Client: The site centres on a proline in a target loop, ringed by nanobody side chains. The target is a DUF1579 domain-containing protein from unclassified Acidobacteriota, possibly just one domain of it.

Target sequence: MNPTTEHQWLTRLVGDWTFSLPAPKIDDARVTTIEGTETYRALGPLWVIGDAVAPLADGGLSESRMALGWDPQRRRFVGTRILSTTPSLWVYDGEGDPDGRRLRLYTEGPATEGATHSEPLLDVIAFVDANSRTLTRHTKAADGSWTAVLTVEYRRR

Starting nanobody: QVQLVESGGGSVQAGGSLRLSCAASGQTSSVYAYGWFRQAPGKEREGVAALLTFNGSGYYADSVKGRFTVSLDNAKNTVYLQMNSLKPEDTALYYCAAKRHSLPSSKRNGGFDYWGQGTQVTVSA

Computed backbone of the complex, before any changes:
Amino acid sequence: MNPTTEHQWLTRLVGDWTFSLPAPKIDDARVTTIEGTETYRALGPLWVIGDAVAPLADGGLSESRMALGWDPQRRRFVGTRILSTTPSLWVYDGEGDPDGRRLRLYTEGPATEGATHSEPLLDVIAFVDANSRTLTRHTKAADGSWTAVLTVEYRRR
Amino acid sequence: QVQLVESGGGSVQAGGSLRLSCAASGQTSSVYAYGWFRQAPGKEREGVAALLTFNGSGYYADSVKGRFTVSLDNAKNTVYLQMNSLKPEDTALYYCAAKRHSLPSSKRNGGFDYWGQGTQVTVSA
């Protein structure tokens, strides 16, 4: 099968990335960030696989794997996310924005560590440029709108 | 909106333990972090501990490391602060707080938007 434009769009992720998000500030004298790495590689012309590593506050490591593709029959982006710290499987179903900068990935799963219930979640990958992107997780508010609750900033190495 | 109600404060002798509870309600799935803060008479409010909800990581002020543990019970939407080996200098009004967004913030209080009314902890020598 030949790759479509959507399969080709996903290759923008390929490469080595560093990422960051702020740690909670508990005193005025210290500002810290949580920093990690993520490497995306192509799996043939139809899939990209991202592996990430980040430190945990207790000195251990969190590892994750993303797999992203495009199903031309359904006309949807598809994928999964797994983490070393939870048995949950997030299954993505998504769409690109018309401007070509954002990929909206809908899923259901636990919103917080240790949660036993699933809820609707939206993860948005947004490119600022070829070397900078964000991933923003949203939860659904009572009025049905999406509320951003976690933003991770990525930079290409 | 997120509402926070603390409980579990009280009096204890030095070396003792207490567990504070913070019942959270409302849009709790949108909370990025919970925090515990304290204020002793005549002093500024200071951060004690914080917990990131998405991975459960706890962060602690140096003065309480190894003695205090923050945790979250997702089923009850309740944040705990387990305080062990208490000292008279731990005497303060303890507040629970919540932060709804991970983006960097210039707001005072580390970007914590929702606050409880506090629960008193008194540690006698």

Consultant: That proline is the target's P24, numbering each chain sequentially rather than by an antibody scheme. All structures and binding effects here are computed, not measured in a laboratory.

Client: Take G58→A in the binder's CDR2, where glycine just grazes the target's A57.

Consultant: This mutant is a better predicted binder and becomes the best design so far. Alanine still only grazes A57, but binder D62 gains a salt bridge with target R30, and binder S102 a backbone hydrogen bond with target V149. The methyl may act indirectly, by restricting the backbone.

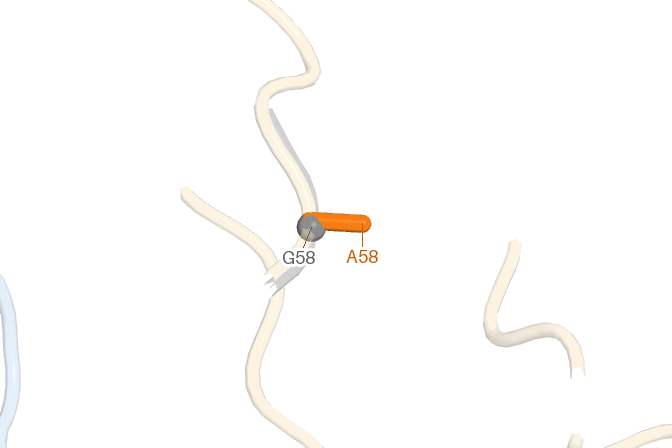
G58→A, with no target residue near enough to draw; close-ups show old side chains gray, new ones orange and target residues blue. Throughout, dashed lines are the polar contacts of just the one model drawn; some don't hold up in repeat predictions, and the text doesn't count them.

Client: What about A50→R in CDR2? The alanine rests against the target's P24.

Consultant: It is expected to be a much weaker binder, and no reliable pose emerges. A long, charged arginine probably cannot fit where a methyl meets the proline ring.

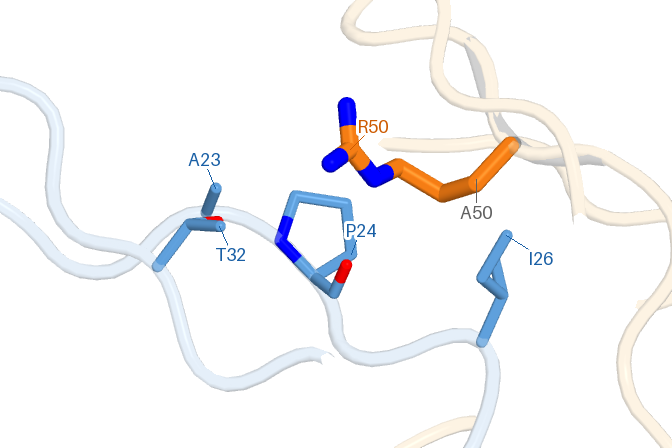
A50→R, overlaid on the earlier pose, with target A23, P24, I26 and T32.

Client: Y32→E with S102→L? In CDR1, Y32 touches target L21 and L150 and hydrogen-bonds to P22's backbone. In CDR3, S102 touches L150 and hydrogen-bonds to the backbone at target V149 and T151.

Consultant: Together they make a far poorer predicted binder, with no trustworthy placement. Charge beside the leucines or bulk against the strand could be responsible.

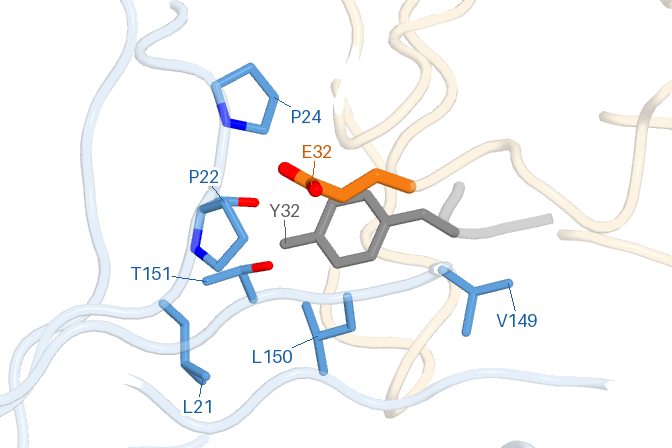
Y32→E with target L21, P22, P24 and L150.

Client: L103→S and N109→D, both in CDR3? The leucine leans on target T151; the asparagine brushes target K25.

Consultant: We get a better predicted binder, so both swaps carry forward. Neither new residue keeps a steady target contact, leaving the gain unexplained.

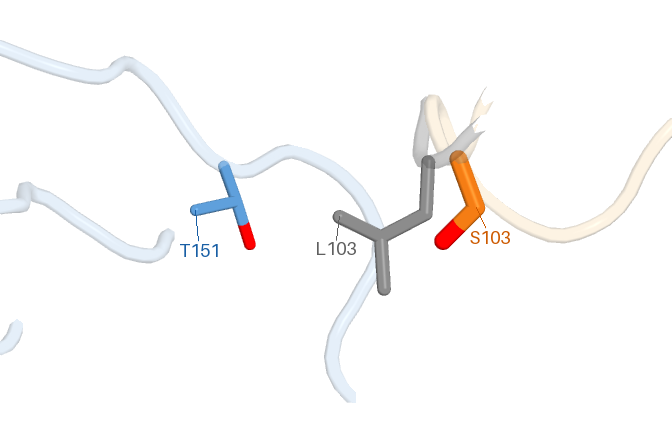
L103→S beside target T151.

Client: Suppose we pair S29→G in CDR1 with A58→G. The serine hydrogen-bonds to target E119, and the alanine skims target A57.

Consultant: Expect a weaker binder. G29 merely brushes target T139, G58 still skims A57, and binder H101 loses a hydrogen bond to target T151. Removing the hydroxyl may hurt, but so may undoing the earlier alanine swap.

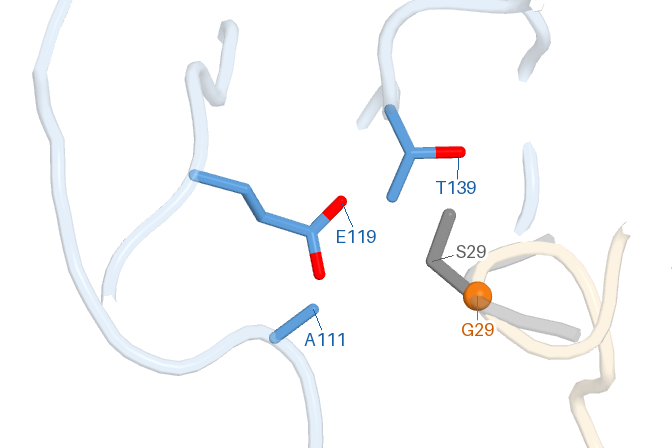
S29→G with target A111, E119 and T139.

Client: And S30→F? That CDR1 serine lightly touches target T139, T147 and V149.

Consultant: The mutant is a much poorer predicted binder. Phenylalanine settles against target T139, A141 and T147, but the hydrogen bonds from binder S29 to E119 and binder H101 to T151 disappear. The ring seems to make room at its neighbours' expense.

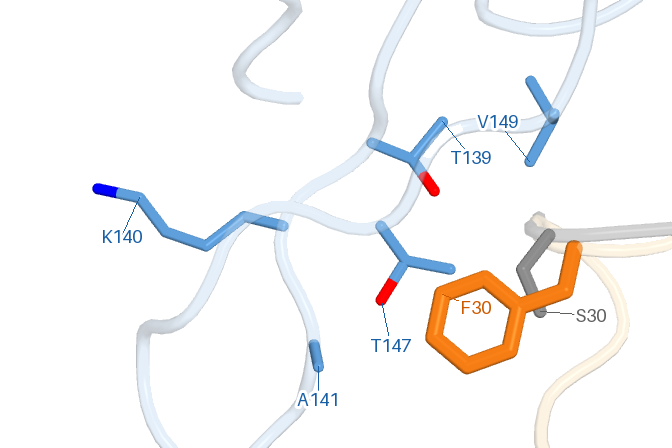
S30→F with target T139, A141, T147 and V149.

Client: How about A33→V with H101→K? A33, in CDR1, touches target P24. H101, in CDR3, lies against target A148 and V149 and hydrogen-bonds to T151.

Consultant: A far weaker binder is expected, without a dependable pose. Valine might crowd the proline, or flexible, charged lysine might be a poor substitute for the histidine ring.

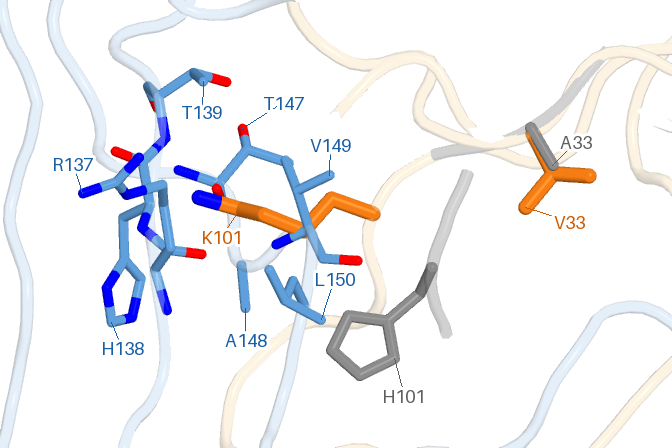
H101→K and A33→V, overlaid on the earlier pose, with target A148, V149 and L150.

Client: Y32→G plus P104→F? Y32 contacts target L150 and P22's backbone, while P104 in CDR3 sits against P22.

Consultant: This is a much poorer predicted binder, and its position is uncertain. One swap removes an aromatic ring and the other a backbone constraint, so either could matter.

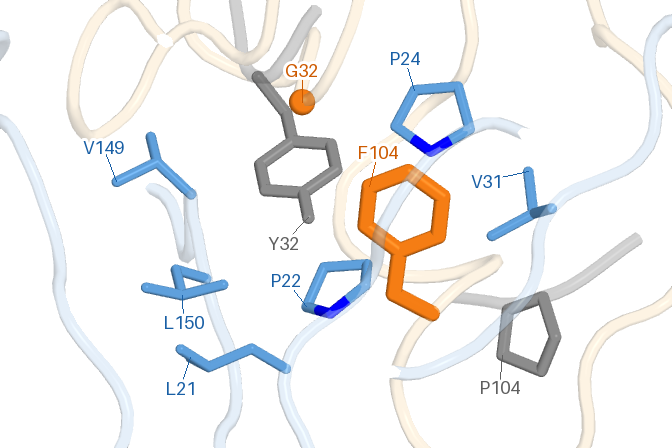
P104→F and Y32→G with target L21, P22, P24 and L150.

Client: What does S102→F do alone? The serine runs alongside the target strand from V149 to T151.

Consultant: It is expected to be a far weaker binder, with no convincing pose. As with the earlier leucine, a bulky side chain lacking a hydroxyl probably disrupts close hydrogen bonding to the strand.

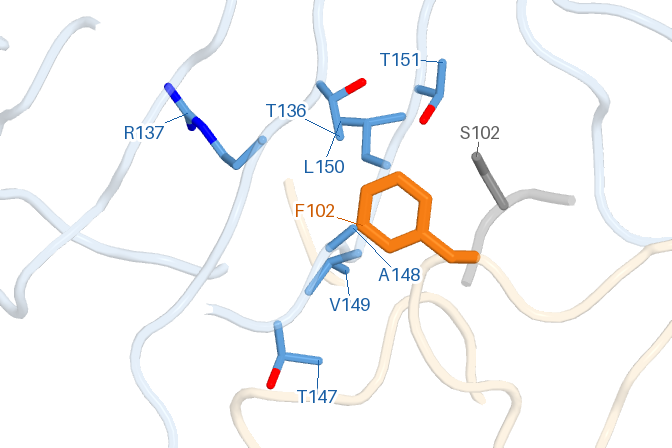
S102→F, overlaid on the earlier pose, with target V149, L150 and T151.

Client: L52→V in CDR2, where leucine touches target P24?

Consultant: That gives a better predicted binder, now the best design so far. Valine keeps the P24 contact, although binder Y59 lets go of target A57. A shorter hydrophobic side chain may fit more comfortably beside the proline.

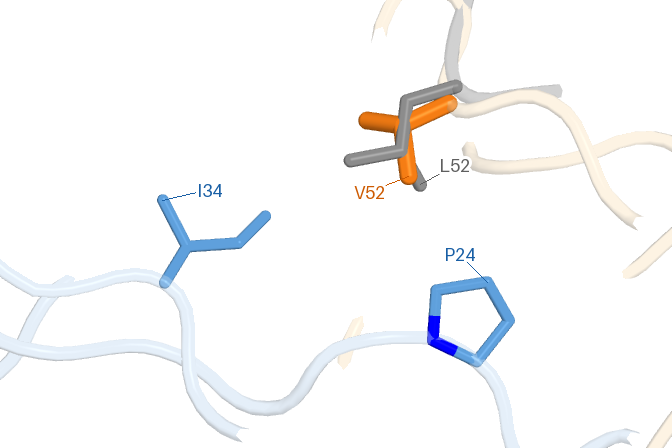
L52→V with target P24 and I34.

Client: H101→A with P104→L? The histidine now spans target A148, V149 and L150, still bonding to T151; the proline meets target P22.

Consultant: The pair is expected to be a much weaker binder and cannot be placed reliably. Alanine offers neither ring nor side-chain hydrogen bond, and leucine may loosen the loop.

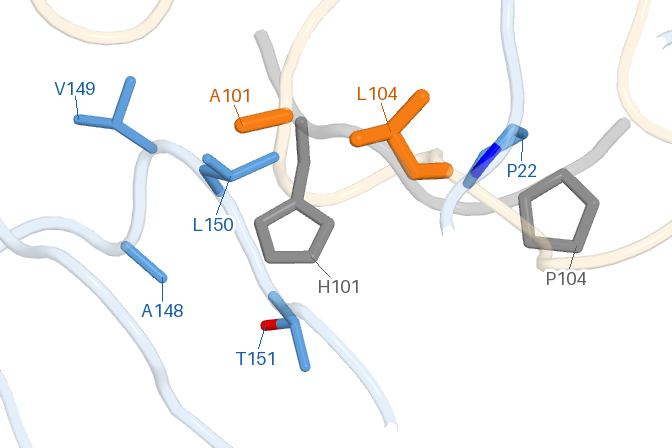
H101→A and P104→L with target P22 and A148 through T151.

Client: F54→Y? This CDR2 ring lies against target L21 and L150.

Consultant: Tyrosine makes it a poorer predicted binder. It keeps L150 and forms a backbone-to-backbone hydrogen bond with target E113, but loses L21. The added hydroxyl may be unwelcome in this hydrophobic patch.

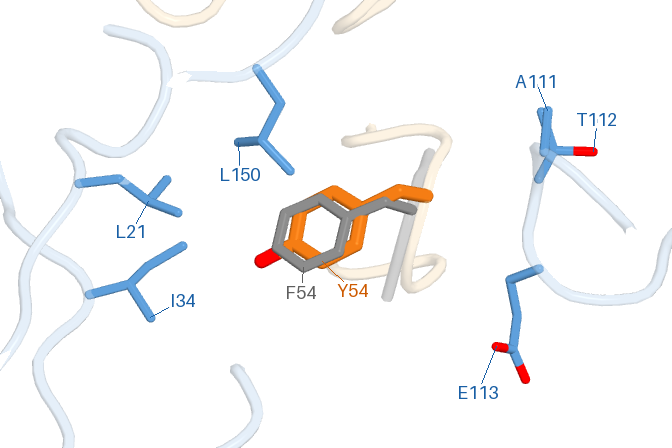
F54→Y with target L21, E113 and L150.

Client: Consider H101→A with F112→L. H101 holds the target's A148 to T151 stretch, and F112 in CDR3 touches target P24.

Consultant: Here we have a far poorer predicted binder, lacking a credible pose. Both swaps remove a ring from the interface, and their effects cannot be separated.

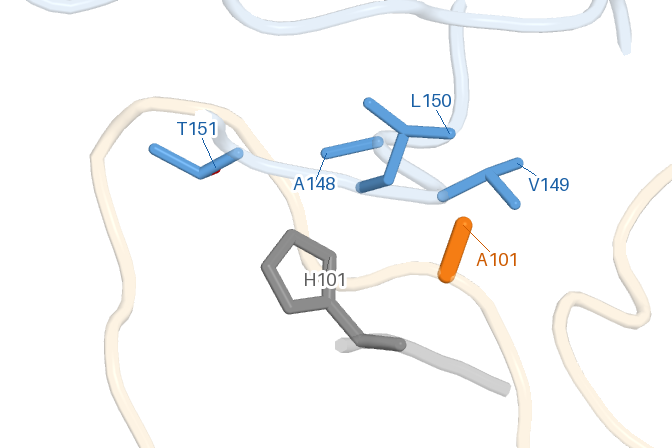
H101→A, overlaid on the earlier pose, with target A148 through T151.

Client: And H101→L by itself, replacing the histidine along that same stretch?

Consultant: It too is expected to be a much weaker binder, with its pose unresolved. This isolates the position: hydrophobic bulk apparently isn't enough. A flat ring that can also hydrogen-bond is plausibly what leucine, alanine and lysine all lack.

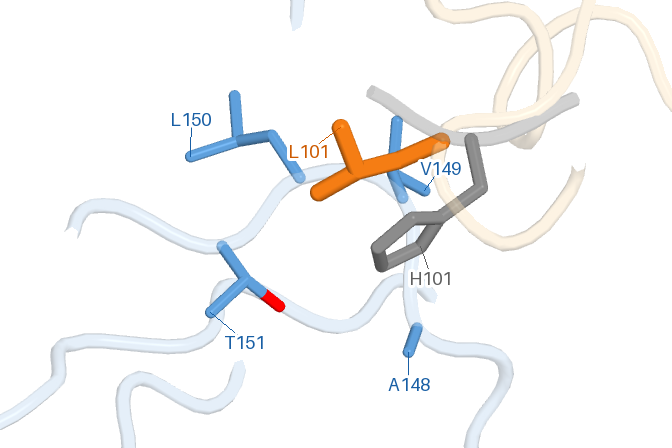
H101→L, overlaid on the earlier pose, with target A148 through T151.

Client: Y32→R with F112→L? The tyrosine touches target L21, L150 and P22's backbone; the phenylalanine touches target P24.

Consultant: The result is a much poorer predicted binder with no clear placement. Trading aromatic rings away from these nonpolar surfaces is a likely cause, though neither swap appears alone.

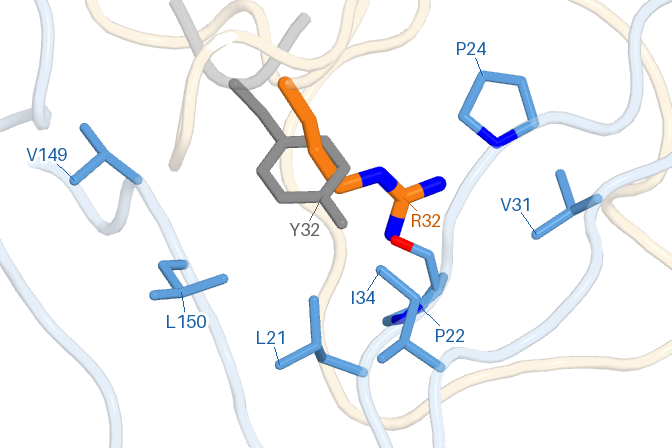
Y32→R with target L21, P22, P24 and L150.

Client: Y59→K in CDR2, where tyrosine covers target A23 and P24?

Consultant: This mutant is expected to be a far weaker binder, and the pose shifts. Lysine instead touches target I26 and hydrogen-bonds to target T32. Binder F54 trades target L21 for R137, binder S57 meets target I34, and binder H101 exchanges its packing on target A148 and V149 for a hydrogen bond to A148's backbone. The tyrosine probably helps fix the nanobody's orientation.

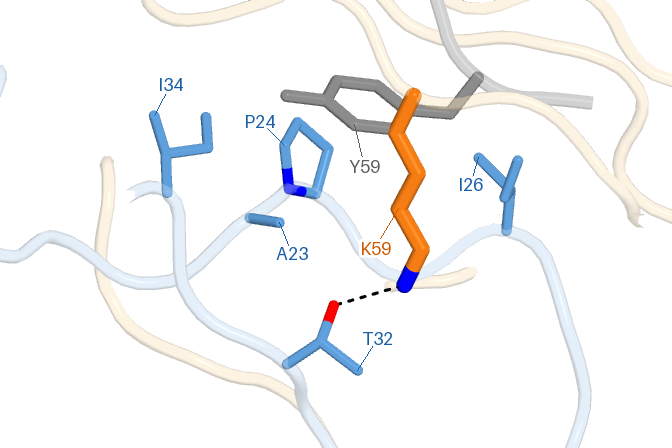
Y59→K with target A23, P24, I26 and T32.

Client: G56→K with A58→M, both in CDR2? The glycine grazes target E113, the alanine target A57.

Consultant: That is a poorer predicted binder. Lysine lies against E113 without a predicted salt bridge, and methionine still only grazes A57. The contacts offer little explanation, though the loop may prefer small residues here.

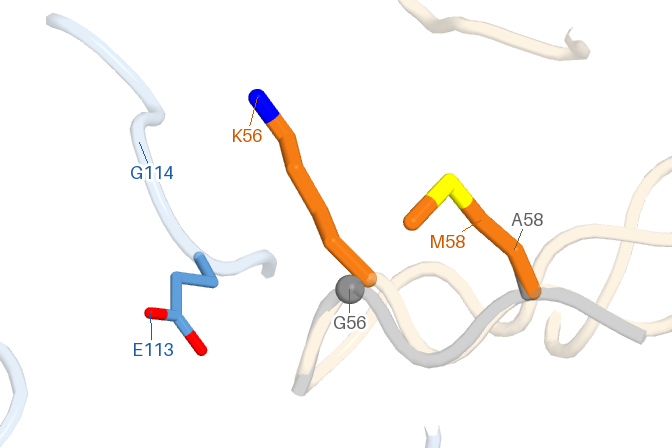
G56→K and A58→M with target E113 and G114.

Client: So which design comes out best?

Consultant: The one carrying G58→A, L103→S, N109→D and L52→V. It is a far better predicted binder than the start, with a confidently modelled interface.

Final nanobody: QVQLVESGGGSVQAGGSLRLSCAASGQTSSVYAYGWFRQAPGKEREGVAALVTFNGSAYYADSVKGRFTVSLDNAKNTVYLQMNSLKPEDTALYYCAAKRHSSPSSKRDGGFDYWGQGTQVTVSA

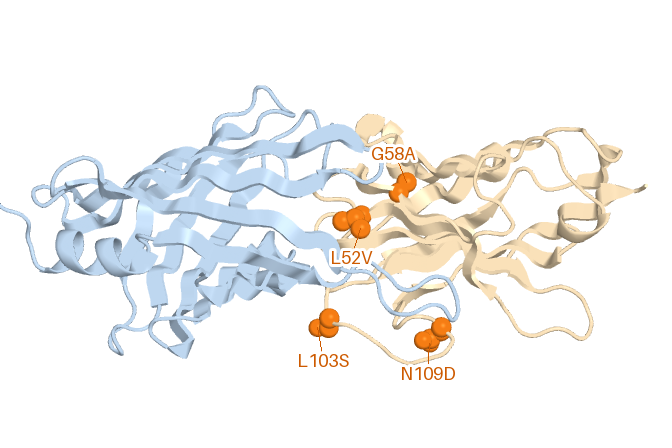
The final complex, target pale blue and binder pale orange, with side chains that differ from the start as orange spheres.

Client: What does this target want from a binder?

Consultant: The predictions favor a close, largely nonpolar fit around its P24, supplied by binder A33, A50, V52, Y59 and F112, with P104 against neighbouring target P22. Keep position 50 small, 52 compact and 59 aromatic. Target L21 and L150 are covered by binder Y32 and F54, with phenylalanine preferred to tyrosine at 54. The evidence for Y32, A33, P104 and F112 comes only from paired swaps.

Along the target strand from A148 to T151, the predictions favor histidine at binder 101 and serine at 102. Small polar residues suit the edge, where binder S29 and S30 hydrogen-bond to target E119 and T139. In the model, binder G47 also pairs its backbone with target I26, while binder T53 and N74 hold target T112 and E113.

The favored pattern keeps alanine at binder 58 and the S103 and D109 pair, although these make little direct contact. It avoids long, charged side chains around P24, bulky rings at binder 30 or 102, and new contacts that cost the existing hydrogen bonds.